Editing a nanobody against a Methylobacterium PC4 domain protein

The site poses a problem of mixed chemistry: arginines, which favor acidic or hydrogen-bonding partners, lie among aromatic and aliphatic side chains that favor burial. It belongs to a Methylobacterium protein containing a transcriptional coactivator p15 (PC4) C-terminal domain. All structures and binding outcomes here are predictions, with no experimental measurements behind them.

Target sequence: MTEPRTFCSIRKGNSEEIRVRLAEYRGAAFVDIRAFAPVRHKGGEPVPTRNGVCISRLRLRELIVGLQAIEREEGGR

Starting nanobody: QVQLQESGGGLEQPGGSLRLSCATSGVDFDDYFIGWYRQAPGKQRELVATFIFGGNPIYADFVEGRFTISRDNAKNTVYLQMNGLRPEDTAVYYCHAERYDRSTGRTYEYWGQGTQVTVSS

This is the structural model for those sequences.
Amino acid sequence: MTEPRTFCSIRKGNSEEIRVRLAEYRGAAFVDIRAFAPVRHKGGEPVPTRNGVCISRLRLRELIVGLQAIEREEGGR
Amino acid sequence: QVQLQESGGGLEQPGGSLRLSCATSGVDFDDYFIGWYRQAPGKQRELVATFIFGGNPIYADFVEGRFTISRDNAKNTVYLQMNGLRPEDTAVYYCHAERYDRSTGRTYEYWGQGTQVTVSS
Repeated sequence: MTEPRTFCSIRKGNSEEIRVRLAEYRGAAFVDIRAFAPVRHKGGEPVPTRNGVCISRLRLRELIVGLQAIEREEGGR
Repeated sequence: QVQLQESGGGLEQPGGSLRLSCATSGVDFDDYFIGWYRQAPGKQRELVATFIFGGNPIYADFVEGRFTISRDNAKNTVYLQMNGLRPEDTAVYYCHAERYDRSTGRTYEYWGQGTQVTVSS
């Protein structure tokens, strides 16, 4: 069993974070970019919300290319 | 009540195609993982494809681009388009729904009765 592995966390508002993970569901691995939020009335580990996307590992390069294009446009500053 | 009913299975030749349907009731496609599993003789049930909540579907590696999961929200139906069938795709195919309750951390699972797909030369 492969445990999900978070590669970065990006703060979203006061209490949420966007996690970029290599996740697994029933033996299928995928890239997940998703908001995690605290459980109300508990100090426990944040839980995944439905606000996110799954990307096939086979399509990861396409995502990277798109993100790099955005970064290049911003980096022209 | 969640109810899942599969149809569309049958006998095909290698390289052929089948389209499976899963009629659902009591399933909110935005709040459930819904998809397809299969079980071949002598093997454990394994994921074929599923939607993660209302998001993009994921596929098992063995699918290799041959199958496509889709859904019609107006008809409450999930489909599995199976192309390029191989003898090793012979199995009972099950519709599966799973709901995760964020407030309690509990998972609820539901299964259809299954539909037989047989691929023989």

Numbering is sequential along each chain and follows no antibody scheme. At the start, the binder's Phe33, Thr50, Ile52, Ile58 and Glu98 gathered around target Tyr25. Its Tyr37 and Leu47 lay against target Arg26, which paired with binder Glu98 and Glu109, while binder Asp31 paired with target Arg50. Each candidate was made by editing binder residues in the running best, initially this design.

Modelling aspartate 30 to arginine with glutamate 98 to glutamine gave impaired binding. In CDR3, Glu98 had hydrogen-bonded to target Tyr25 and formed a salt bridge with Arg26; in CDR1, Asp30 had grazed target Arg50. No reliable pose emerged, but removing acids and adding a cation plausibly suited this basic surface poorly. The edits were dropped.

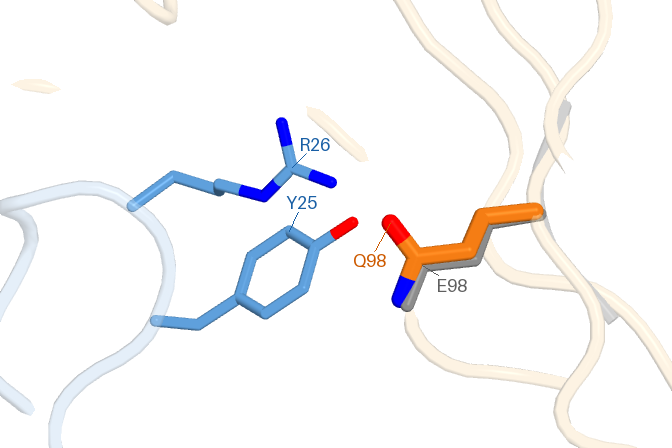
Glutamate 98 to glutamine near target Tyr25 and Arg26, with the old side chain gray, the new orange and target residues blue. Here and below, any dashes link polar atoms that lie close in one sampled model; the description keeps to bonds found in a majority of the models.

With isoleucine 52 to arginine and arginine 102 to methionine, predicted affinity fell. Ile52 in CDR2 had rested on target Tyr25 and Cys54, whereas Arg102 in CDR3 only brushed target Val47, Pro48 and Thr49. The candidate lacked a dependable pose and was discarded. Placing a charge at the largely nonpolar contact of position 52 may have been costly.

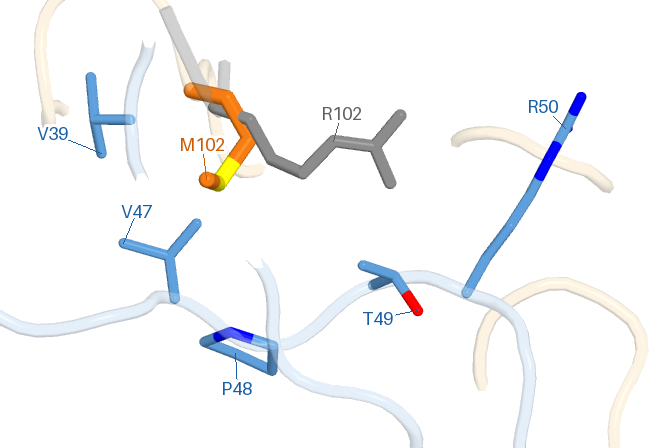
Arginine 102 to methionine beside target Val47, Pro48 and Thr49.

The next candidate, phenylalanine 53 to tyrosine with isoleucine 58 to leucine, was predicted to stabilize binding. Both sit in CDR2. Phe53 had leaned on target Arg50, but Tyr53 lay against target Phe30, Arg34 and Pro48 and hydrogen-bonded to Arg21, as its added hydroxyl would allow. Leu58 kept target Tyr25 and Phe30 and added Ala28. Binder Asp30 took over the bridge to target Arg50 from Asp31, and binder Asn56 gained a hydrogen bond to target Arg34. Either edit could have driven this rearrangement, and both entered the running best.

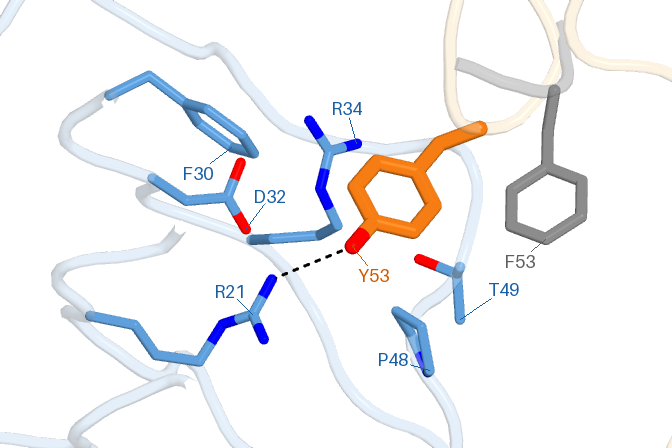
Phenylalanine 53 to tyrosine among target Arg21, Phe30, Arg34 and Pro48.

In silico, glycine 54 to isoleucine with leucine 58 to alanine lowered affinity sharply from the running best. The backbone of Gly54 had hydrogen-bonded to target Arg50. With no credible pose, I could only infer that a branched side chain crowded that approach, or that alanine was too short to cover target Tyr25, Ala28 and Phe30. Neither edit was kept.

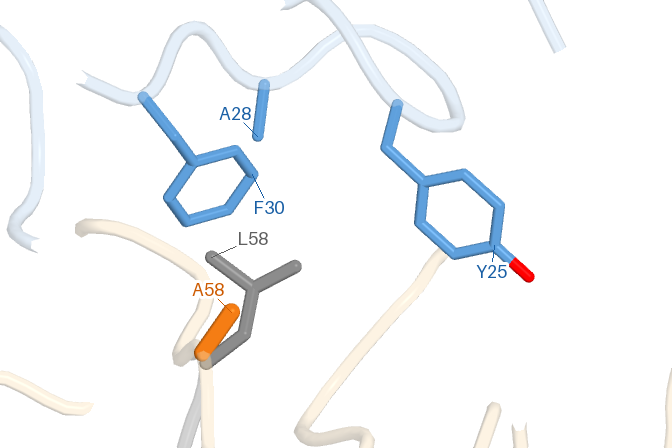
Leucine 58 to alanine beside target Tyr25, Ala28 and Phe30.

The model returned greatly impaired binding for threonine 50 to isoleucine with tyrosine 53 to tryptophan, and the pair was set aside. Thr50 in CDR2 had touched target Tyr25, and the candidate's placement was uncertain. Tryptophan is bulkier and lacks the hydroxyl suited to target Arg21, though the larger, nonpolar residue at 50 may have shared the blame.

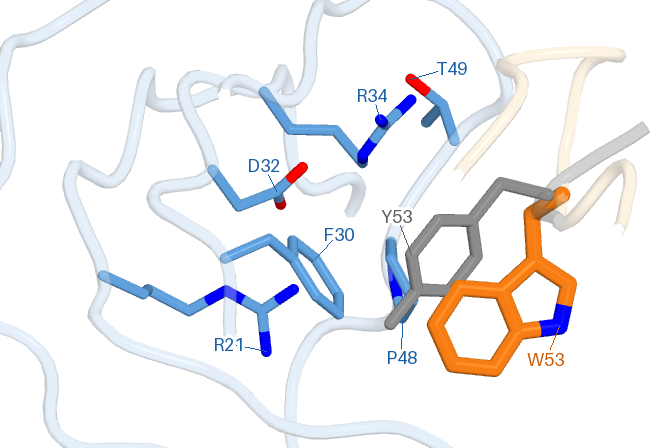
Tyrosine 53 to tryptophan near target Arg21, Phe30, Arg34 and Pro48.

When the binder received tyrosine 53 to isoleucine and glycine 54 to proline, its computed affinity fell steeply. No trustworthy complex formed. Isoleucine cannot hydrogen-bond to target Arg21 through its side chain, and proline restricts the backbone, possibly disturbing the bond to target Arg50. The running best stood.

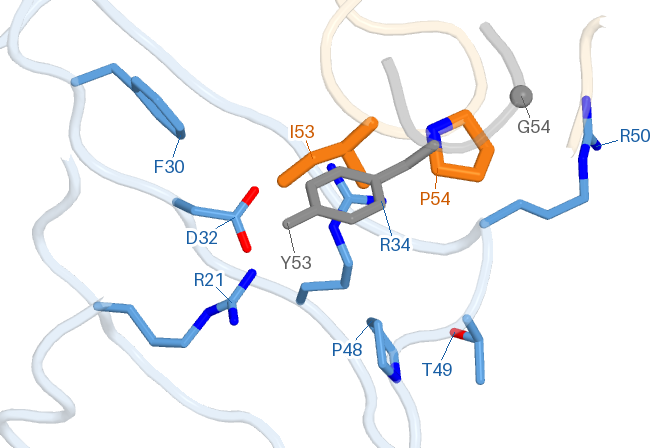
Tyrosine 53 to isoleucine and glycine 54 to proline near target Arg21, Arg34 and Arg50.

For asparagine 56 to leucine with glutamate 109 to aspartate, the predicted verdict was destabilizing, and neither was retained. Leucine could not replace the side-chain hydrogen bonding of Asn56, the CDR2 partner of target Arg34. Aspartate kept the CDR3 charge but may have fallen short of target Arg26. Without a settled pose, both explanations remained conjecture.

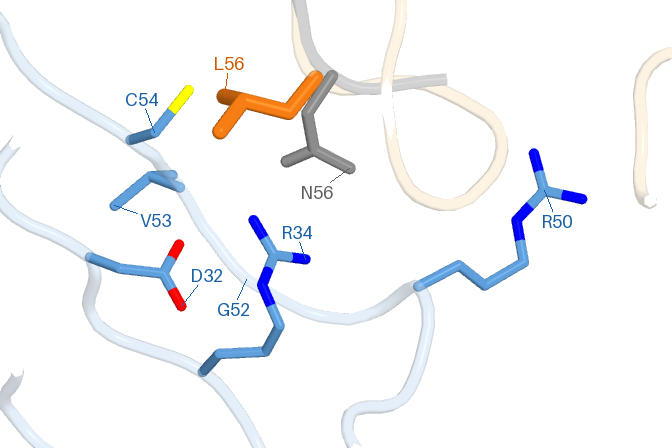
Asparagine 56 to leucine near target Arg34, Val53 and Cys54.

Computed affinity for threonine 50 to leucine with isoleucine 52 to tyrosine declined relative to the running best. Leu50 still met target Tyr25, and Tyr52 kept target Tyr25 and Phe30 while adding Cys54. However, binder Leu58 exchanged target Tyr25 and Ala28 for Cys54, and binder Tyr53 lost its hydrogen bond to target Arg21. The extra bulk seemed to displace well-placed neighbors, and the edits were dropped.

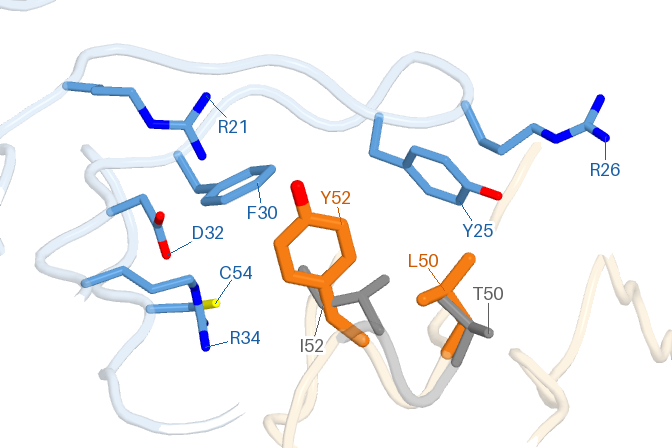
Isoleucine 52 to tyrosine and threonine 50 to leucine near target Tyr25, Phe30 and Cys54.

Modelling tyrosine 53 to phenylalanine with leucine 58 to phenylalanine gave much weaker binding and no convincing pose. The first edit removed the hydroxyl available to target Arg21; the second put a rigid ring where leucine had fitted against target Tyr25, Ala28 and Phe30. Either might have been responsible, and neither went forward.

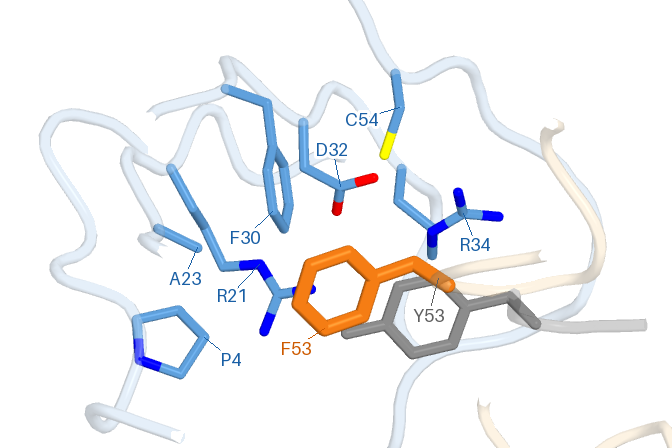
Tyrosine 53 to phenylalanine near target Arg21, Phe30 and Arg34.

Through aspartate 30 to glutamine and glutamate 98 to alanine, predicted affinity fell a long way. Asp30 had been bridging to target Arg50, and Glu98 had engaged target Tyr25 and Arg26. The candidate could not be placed reliably and was discarded. Losing both carboxylates probably mattered, since this time no positive charge had been added.

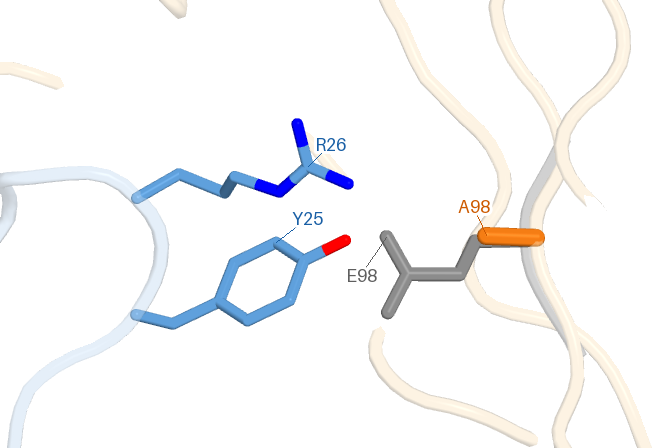
Glutamate 98 to alanine beside target Tyr25 and Arg26.

Glycine 54 to tyrosine with glutamate 98 to methionine was computed to destabilize binding. Methionine has roughly glutamate's reach but cannot form its salt bridge to target Arg26, and tyrosine added bulk where the backbone had met target Arg50. No clear pose was available to test either explanation, and the running best stayed.

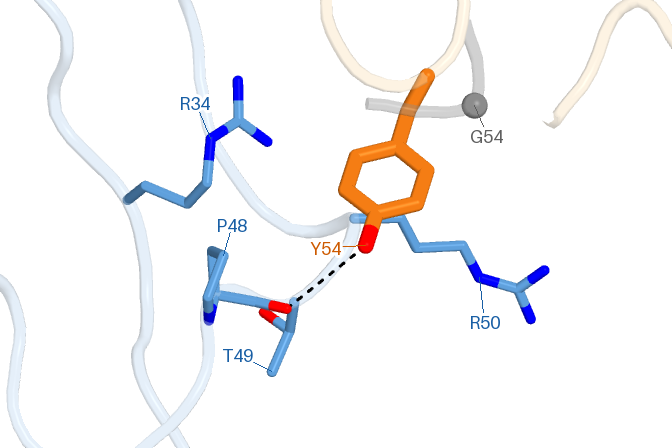
Glycine 54 to tyrosine near target Arg34, Pro48 and Arg50.

In silico, phenylalanine 33 to methionine with tyrosine 53 to aspartate fell far below the running best and was abandoned. Phe33 in CDR1 had lain against target Tyr25. An acid at 53 might seem suited to target Arg21 and Arg34, but aspartate lacks tyrosine's reach and flat surface. The pose was unresolved, and either lost ring could have counted.

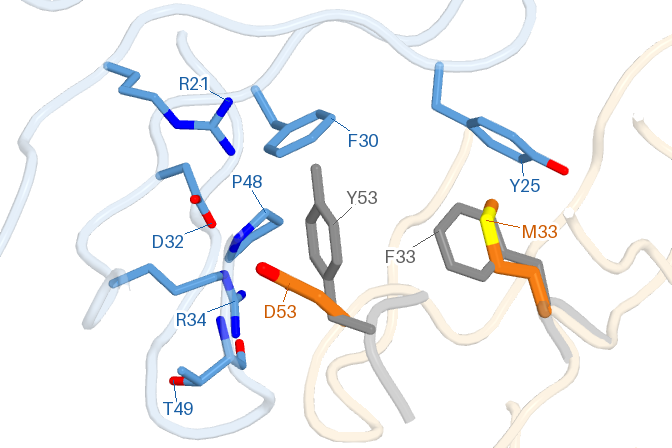
Tyrosine 53 to aspartate and phenylalanine 33 to methionine near target Arg21, Tyr25 and Arg34.

The model returned improved binding for asparagine 56 to serine with proline 57 to glutamate. Binder Ser56 preserved the hydrogen bond to target Arg34, Glu57 only skimmed target Cys54 as the proline had, and binder Ile52 lost touch with target Tyr25. These contacts did not explain the gain, though added negative charge or a freer CDR2 backbone might have helped. This became the running best.

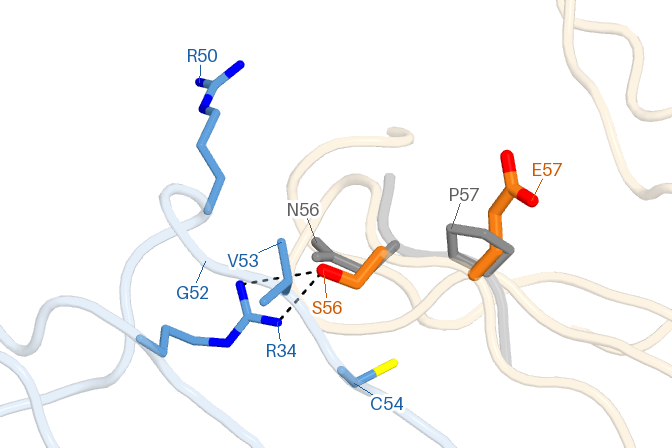
Asparagine 56 to serine and proline 57 to glutamate near target Arg34 and Cys54.

With serine 56 to threonine and threonine 104 to serine, predicted affinity rose. Thr56 kept the hydrogen bond to target Arg34 and, with its extra methyl, now nestled against target Val53 and Cys54. Position 104 in CDR3 made no lasting contact before or after, so 56 was the likelier, though unproven, cause. Binder Phe33 reached target Met1 and binder Asp61 hydrogen-bonded to target Ser56, while binder Ile52 and Tyr53 left target Cys54 and Phe30, respectively. Both edits were carried forward.

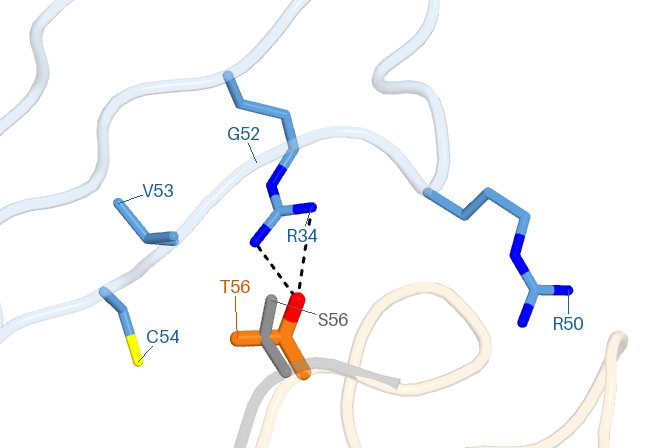
Serine 56 to threonine beside target Arg34, Val53 and Cys54.

For tyrosine 53 to phenylalanine with arginine 102 to isoleucine, the predicted verdict was strongly destabilizing. The pose shifted: Phe53 left target Arg21, Arg34 and Pro48 for Cys54, and Ile102 merely grazed target Pro48 where arginine had rested on Val47. Binder Asp30 and Gly54 lost target Arg50, and binder Phe33 lost target Met1. Binder Ile52 regained target Tyr25 and Cys54, and binder Thr56 bonded to the latter's backbone, apparently without compensating. The tyrosine hydroxyl may have been holding the loop in register. The candidate was dropped.

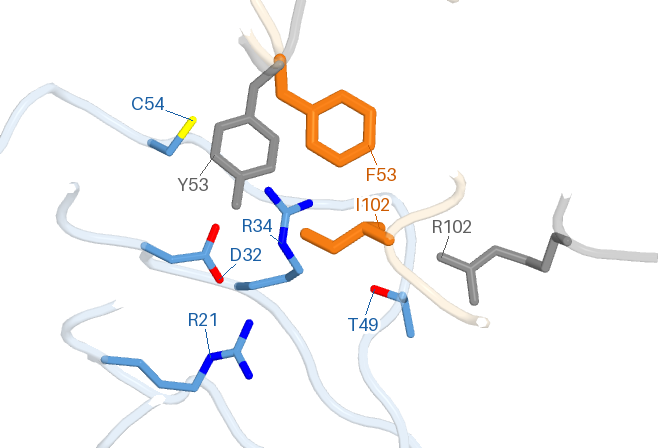
Tyrosine 53 to phenylalanine and arginine 102 to isoleucine, with target Arg21, Arg34 and Cys54.

Computed affinity for tyrosine 53 to asparagine with glycine 54 to arginine declined sharply from the running best, which was retained. The complex was poorly defined. Asparagine was probably too short to reach target Arg21, and arginine would have brought bulk and like charge toward target Arg50.

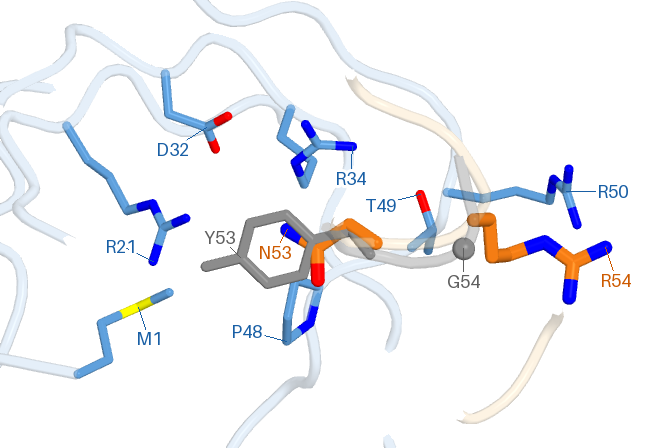
Tyrosine 53 to asparagine and glycine 54 to arginine near target Arg21, Arg34 and Arg50.

Modelling tyrosine 53 to phenylalanine with leucine 58 to isoleucine gave severely impaired binding and no secure pose. This restored the starting residues, removing the hydroxyl suited to target Arg21 and changing the branching against target Tyr25, Ala28, Phe30 and Cys54. It supported the value of the pair without separating them, and was discarded.

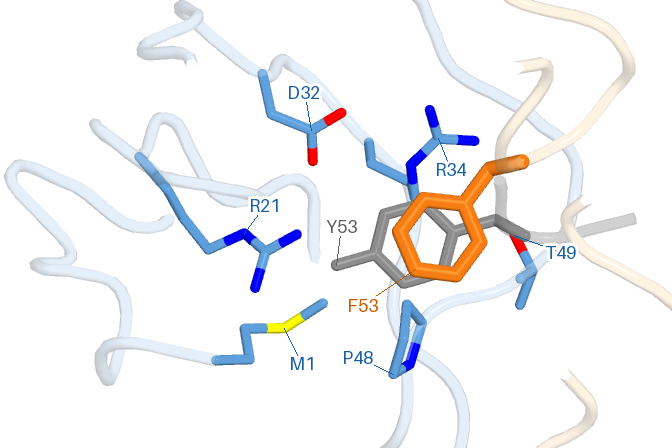
Tyrosine 53 to phenylalanine near target Arg21, Arg34 and Pro48.

The overall best carried Tyr53, Thr56, Glu57, Leu58 and Ser104. Its predicted binding was far better than the starting design's, with moderate confidence in the interface, where framework Arg71 remained close to the like charge of target Arg50.

Final nanobody: QVQLQESGGGLEQPGGSLRLSCATSGVDFDDYFIGWYRQAPGKQRELVATFIYGGTELYADFVEGRFTISRDNAKNTVYLQMNGLRPEDTAVYYCHAERYDRSSGRTYEYWGQGTQVTVSS

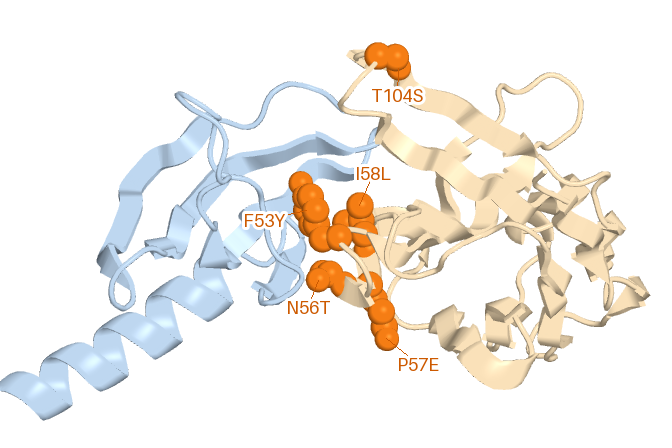
The final complex, target pale blue and binder pale orange, with side chains that differ from the start as orange spheres.

The predictions favored a binder that gave each target arginine a partner: tyrosine at 53 for Arg21, a small hydroxyl residue at 56, preferably threonine, for Arg34, glutamates at 98 and 109 for Arg26, and aspartate at 30 with the glycine 54 backbone for Arg50. Around target Tyr25 and Phe30 they favored a close fit from binder Phe33, Thr50, Ile52 and Leu58. Because edits came in pairs, each preference remains an inference. The predictions argued against removing those acids, adding positive charge, enlarging positions 50 and 52, or replacing the binder's Tyr53, Gly54 or Leu58.